The target was a DUF4170 domain-containing protein from Rhodospirillales: MAKKFYVVGGEYADTAFTTIAPGHKEERFGPFGEHEAHVCWRALTGKTVDNAMIRYFIRSDDEQGEDQWYVVGGEYADTDFDVIAAGKTLEVHGPFERQLAMNTWRELTGKTVDNAMVRYDLCSADELPARQGK

The starting design was a 71-residue minibinder: NPVMEKLFNEGVEKAKLYLSPKQFEKFKKLFYKQVSKKMKRSYVKYVSYEELREMFSFEMIKDVKLILANQ

Co-folded model of the target and the binder:
């Protein structure tokens, strides 16, 4: 299944980046393959780095059906958060679409807020092997 | 990175209220390392500022707890 990506954004009126600023339009670039979208995103972000209200995001046409995301973490042994504590395992939750991954991250992080050595992070499918030591 | 700087500074301002000056310096080093690592992750370009802010808020909370526990 050929997956198409877009780079979307522009100048926003709010720090949550939900509303394009008055007098501006949402910009949309694509369709791209994944690598091309990353290149486009980097170029646009680099050109606009000095304006904190300008943001760009990579979006996929297949986001609701796309199982590309994981929530990875657990109880770590050190404050670099690189090595899982003895007797514990690296938790890998997924695959999820992006919004479900974010909600899962919220639930896991909230449930463990009182244990400062427990940390969770979003992880793309591309990054997952590195997180598992493969 | 303006986003990283903004989120770092927000966390620092909140954490300052809970820590002694010596603890605060330790916190800043720990929190800066965490923010720097997270901003290098590939997912950062897919999430909103508010989602990143939420993530850094929890990182800040847990970092403060670590510093307080270590005295």
């Amino acid at each position: 299944m050929a997956k198409k990506f877009y780079v979307v954004g522009g100048e926003y009126a709010d720090t949550a980046f939900t509303t394009i600023a008055p007098g501006h339009k949402e910009e949309r670039f694509g369709p791209f393959g994944e690598h091309e979208a990353h290149v486009c995103w980097r170029a646009l972000t680099g050109k606009t780095v000095d304006n904190a209200m300008i943001r760009y995001f990579i979006r996929s046409d297949d986001e609701q059906g796309e199982d590309q995301w994981y929530v990875v973490g657990g109880e770590y042994a050190d404050t670099d958060f690189d090595v899982i504590a003895a007797g514990k395992t690296l938790e890998v939750h997924g695959p999820f679409e992006r919004q479900l991954a974010m909600n899962t991250w919220r639930e896991l992080t909230g449930k463990t807020v009182d244990n400062a050595m427990v940390r969770y992070d979003l992880c793309s499918a591309d990054e997952l092997p590195a997180r598992q030591g493969k | 990175n303006p986003v990283m700087e903004k989120l770092f500074n927000e966390g620092v301002e909140k954490a300052k209220l809970y820590l002694s000056p010596k603890q605060f310096e330790k916190f800043k080093k720990l929190f800066y390392k965490q923010v720097s690592k997270k901003m290098k992750r590939s997912y950062v370009k897919y999430v909103s500022y508010e989602e990143l802010r939420e993530m850094f808020s929890f990182e800040m909370i847990k970092d403060v707890k670590l510093i307080l526990a270590n005295q």

The site combined a target helix bearing R98, M102, W105 and R106, a strand bearing R119, D121 and L122, and loops around W69, T79 to D82, and V113 to M117. The binder met it with its second, third and fourth helices. All structures and outcomes here were computed, not measured, with each effect derived by comparing predicted interfaces. Edited positions always refer to the binder.

Introducing L to Q at position 66 left the predicted affinity about unchanged. In the fourth helix, leucine had rested against target A116 and M117, whereas glutamine lay against T79 and A116. A hydrophobic side chain seemed dispensable here, but the starting design remained the running best.

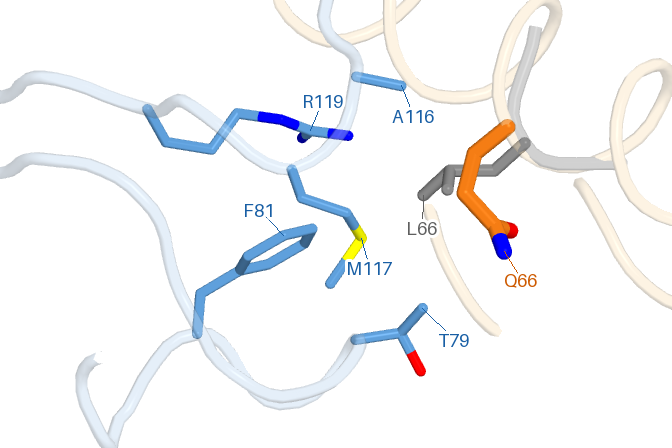
L to Q at position 66 near target T79, A116 and M117, with the old side chain gray, the new one orange and target residues blue. Here and below, any dashes link polar atoms that lie close in one sampled model; the discussion ignores those that don't recur across predictions.

The next mutant, K to L at position 62, was classified as affinity-enhancing in the prediction and became the running best. Lysine had hydrogen-bonded to target T112 and V118, while leucine simply packed against V113 and R119. Those bonds may not have repaid the cost of holding a positive charge, partly shielded from water, beside an arginine.

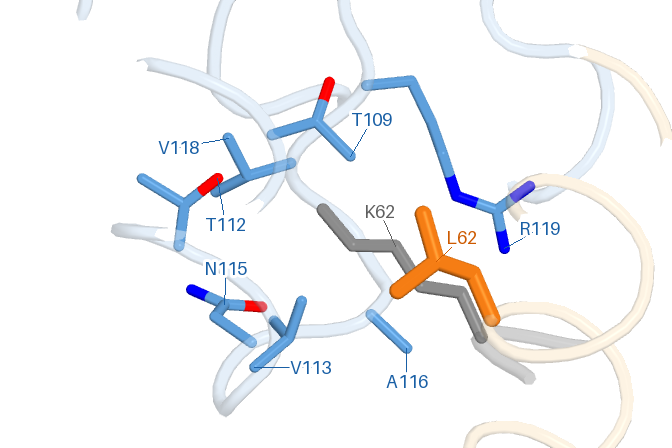
K to L at position 62 near target T112, V113, V118 and R119.

With Y to F at position 43, Y to V at position 46 and F to Y at position 58, predicted binding came out stronger, and all three were carried forward. In the third helix, F43 gave up a hydrogen bond to target D121 but kept W69 and L122, and V46 reached target R98 as well as W69. Binder Y58 stayed against target W105 and T109. The largely nonpolar packing may have improved, though no single edit could be credited.

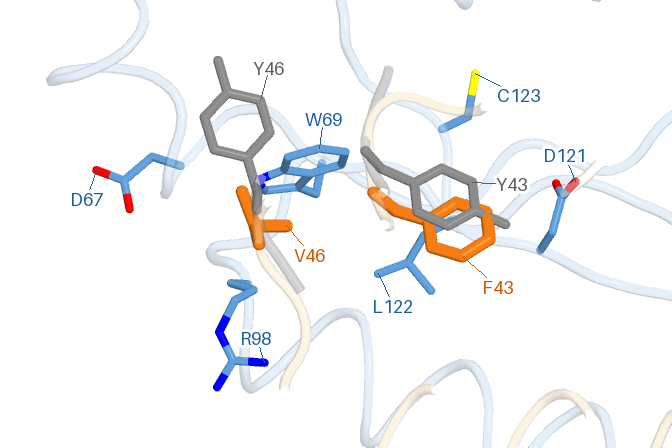
Y to F at position 43 and Y to V at position 46 near target W69, R98, D121 and L122.

When the binder took on L to K at position 30, Q to A at position 34 and R to E at position 41, its predicted engagement was severely impaired. Binder K30 gained polar contacts with target T79 and D80, but A34 no longer reached F81. At position 41, arginine's salt bridges to target D121 and E127 vanished. Repulsion between glutamate and these acids was one plausible cause, and the edits were discarded.

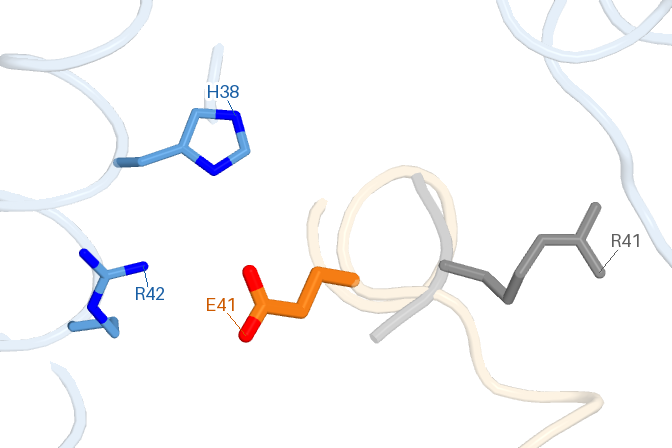
R to E at position 41, with the old binder laid onto the new pose and target H38 and R42 drawn.

The form with K to I at position 65 was predicted to grip the target far less tightly, and no reliable pose emerged. Lysine had only grazed target V113, D114 and A116, so its contacts did not explain so large a loss.

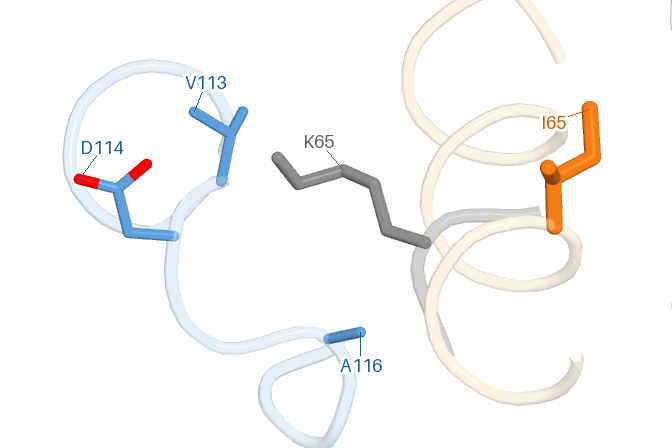
K to I at position 65, laid onto the earlier pose near target V113, D114 and A116.

Introducing K to P at position 37 greatly decreased the predicted affinity and left the binder's placement uncertain. Lysine had formed a hydrogen bond to the backbone of target D80 and a salt bridge with D82. Proline could make neither and, lacking an amide hydrogen, probably disrupted the second helix too.

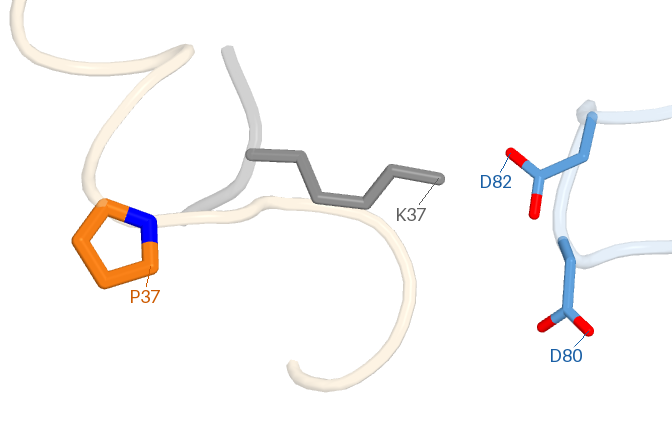
K to P at position 37, laid onto the earlier pose near target D80 and D82.

The mutant with E to Q at position 51 was predicted to be affinity-reducing. Glutamine kept the packing against target M102 but replaced a salt bridge to R98 with hydrogen bonds to R98 and Q99. Because the two side chains are nearly the same shape, the negative charge was probably what mattered.

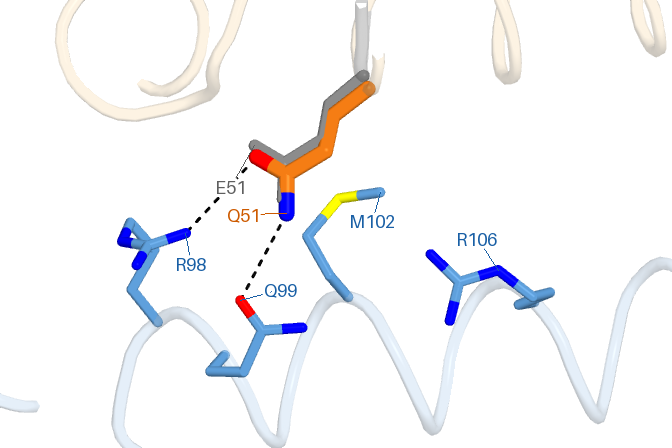
E to Q at position 51 near target R98, Q99 and M102.

With S to Q at position 42, E to D at position 54 and L to A at position 62, computed binding came out about equal to the running best, which stayed in place. Binder Q42 kept a backbone hydrogen bond to target E127 and added a bond to S124. The shorter D54 lost packing but retained the salt bridge to target R106, and A62 still touched R119. Position 62 apparently needed little bulk, unless another edit compensated.

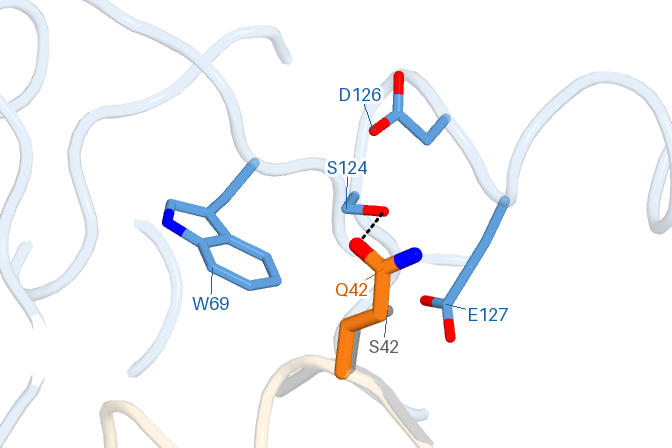
S to Q at position 42 near target W69, S124 and E127, with the old binder laid onto the new pose.

Given E to S at position 51, E to M at position 54 and L to M at position 66, the binder's modelled engagement was greatly impaired, with no dependable pose. The acids that had paired with target R98 and R106 were both gone. This seemed a likelier cause than the mild change beside target A116 and M117, although the effects were not separated.

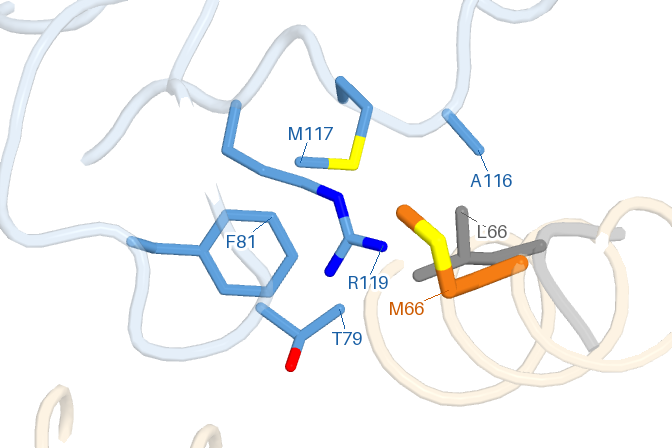
L to M at position 66, laid onto the earlier pose near target A116 and M117.

The form with L to V at position 66 was expected to grip about as tightly as the running best and was not kept. Valine retained target A116 but lost M117. As with glutamine, giving up that contact appeared to cost little.

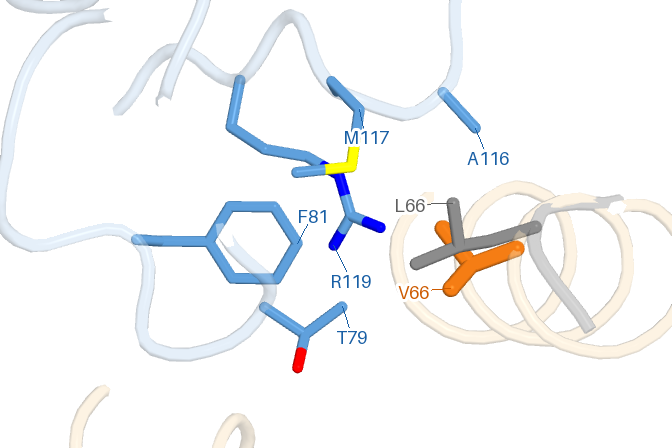
L to V at position 66 near target A116 and M117.

Introducing L to K at position 62 decreased the predicted affinity. This reversion restored the hydrogen bonds to target T112 and V118, again showing that extra polar contacts need not be a net gain. An uncharged residue seemed better suited beside target V113 and R119.

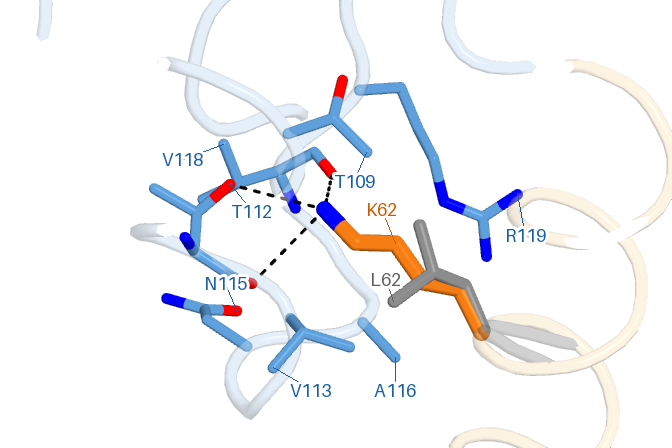
L to K at position 62 near target T112, V113, V118 and R119, with the old binder laid onto the new pose.

The mutant with S to Y at position 42 was classed as strongly affinity-reducing in the model. Serine had touched target W69 and hydrogen-bonded to E127, whereas tyrosine lost both and engaged L122. Since flexible glutamine had been accommodated, the rigid ring may have been too bulky to preserve the link to E127.

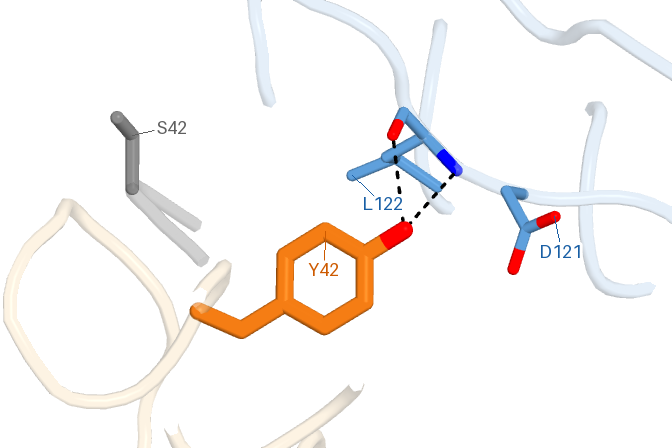
S to Y at position 42 near target D121 and L122, with the old binder laid onto the new pose.

With Q to T at position 34, V to Y at position 46 and L to K at position 62, predicted binding came out weaker. The pose shifted, binder T34 only brushed target F81, and Y46 lacked valine's contact with R98. Lysine at position 62 had already been unfavorable alone, so the other edits could not be judged.

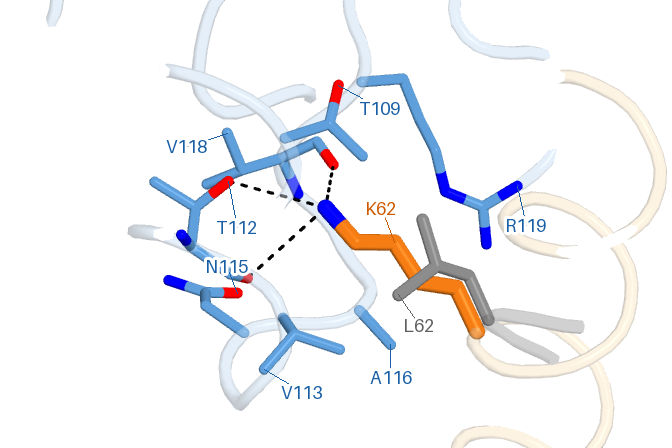
L to K at position 62 near target T112, V113, V118 and R119.

When the binder took on L to F at position 30, its predicted engagement was enhanced, giving a new running best. Leucine had scarcely reached target T79 from the second helix, while the ring packed against both T79 and F81. That packing apparently outweighed the loss of salt bridges from binder K37 and K38 to target D82 and D121.

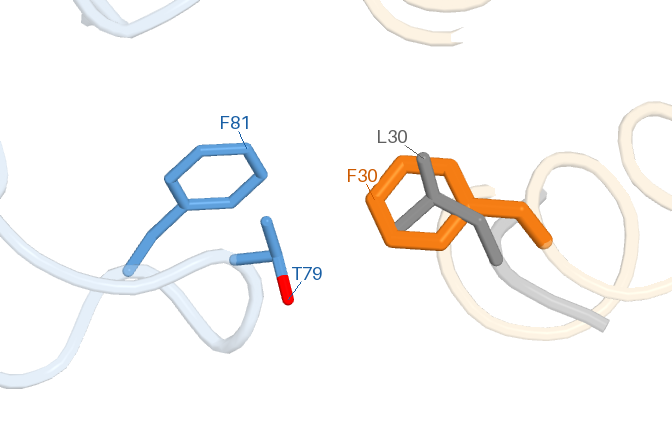
L to F at position 30 near target T79 and F81.

The form with F to Q at position 30, R to F at position 41 and V to M at position 47 was predicted to grip more tightly and became the running best. Binder Q30 traded ring packing for a hydrogen bond to the backbone of target T79. In the binder's loops, M47 reached target M102, and F41 lay against D121, C123 and E127. Removing arginine sacrificed its salt bridges but may have relieved repulsion from target R131, while binder K38 regained its pairing with D121. The gain could be assigned only to the combination.

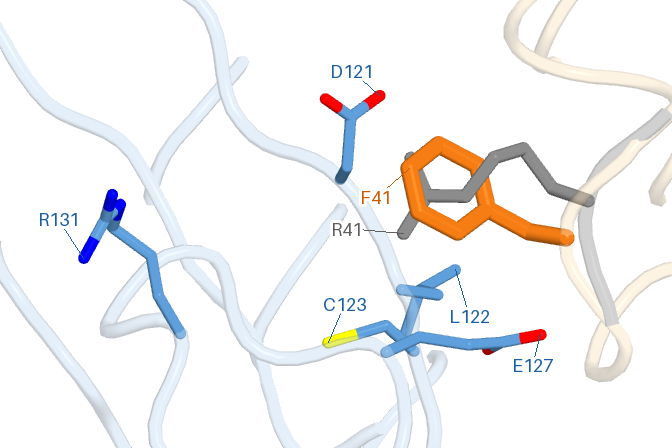
R to F at position 41 near target D121, C123, E127 and R131.

Introducing K to V at position 65 sharply decreased the predicted affinity. In this background lysine had packed against target V113 and formed a salt bridge with D114, whereas valine touched only A116. Like isoleucine, valine is uncharged and β-branched, so both may have lost attraction to D114 and suited the helix poorly.

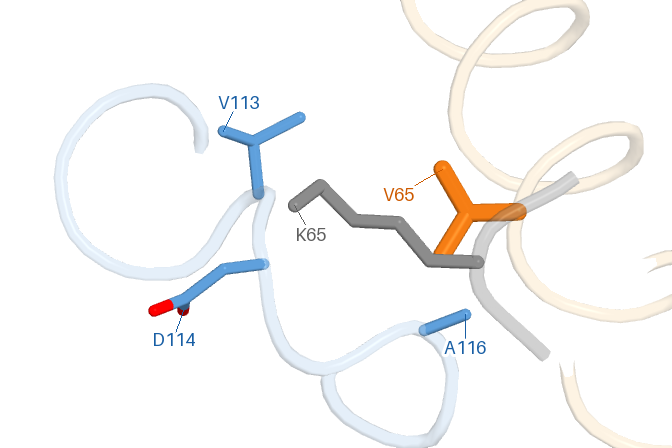
K to V at position 65 near target V113, D114 and A116.

The best design overall was the mutant carrying Q30, F41 and M47 together with the earlier F43, V46, Y58 and L62. It was predicted to bind far better than the start, with a confidently modelled interface.

Its sequence was: NPVMEKLFNEGVEKAKLYLSPKQFEKFKKQFYKQVSKKMKFSFVKVMSYEELREMFSYEMILDVKLILANQ

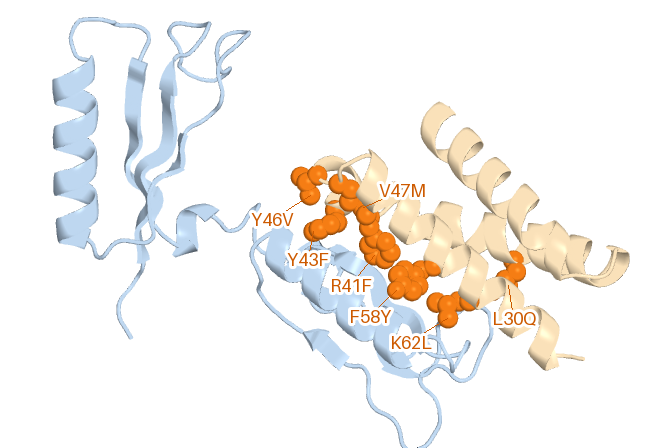
The final complex, with the target pale blue, the binder pale orange and side chains that differ from the start as orange spheres.

For this target, the predictions favored a largely nonpolar center, with binder F43, V46, M47, M55 and Y58 covering target W69, M102, W105 and L122. Around it they favored complementary charges: acids at positions 51 and, less certainly, 54 facing target R98 and R106, and lysine at position 65 facing D114. The best design also paired binder E59 and D63 with target R119, and K33 and K38 with target D80 and D121, though these were never edited. Position 62 preferred an uncharged residue, and position 42 a polar one that preserved bonding to target E127. Position 30 did well with phenylalanine or, alongside F41 and M47, glutamine, while position 66 was tolerant. The predictions argued against proline at 37, tyrosine at 42, lysine at 62, isoleucine or valine at 65, removal of the charge at 51 and, more tentatively, an acid at 41.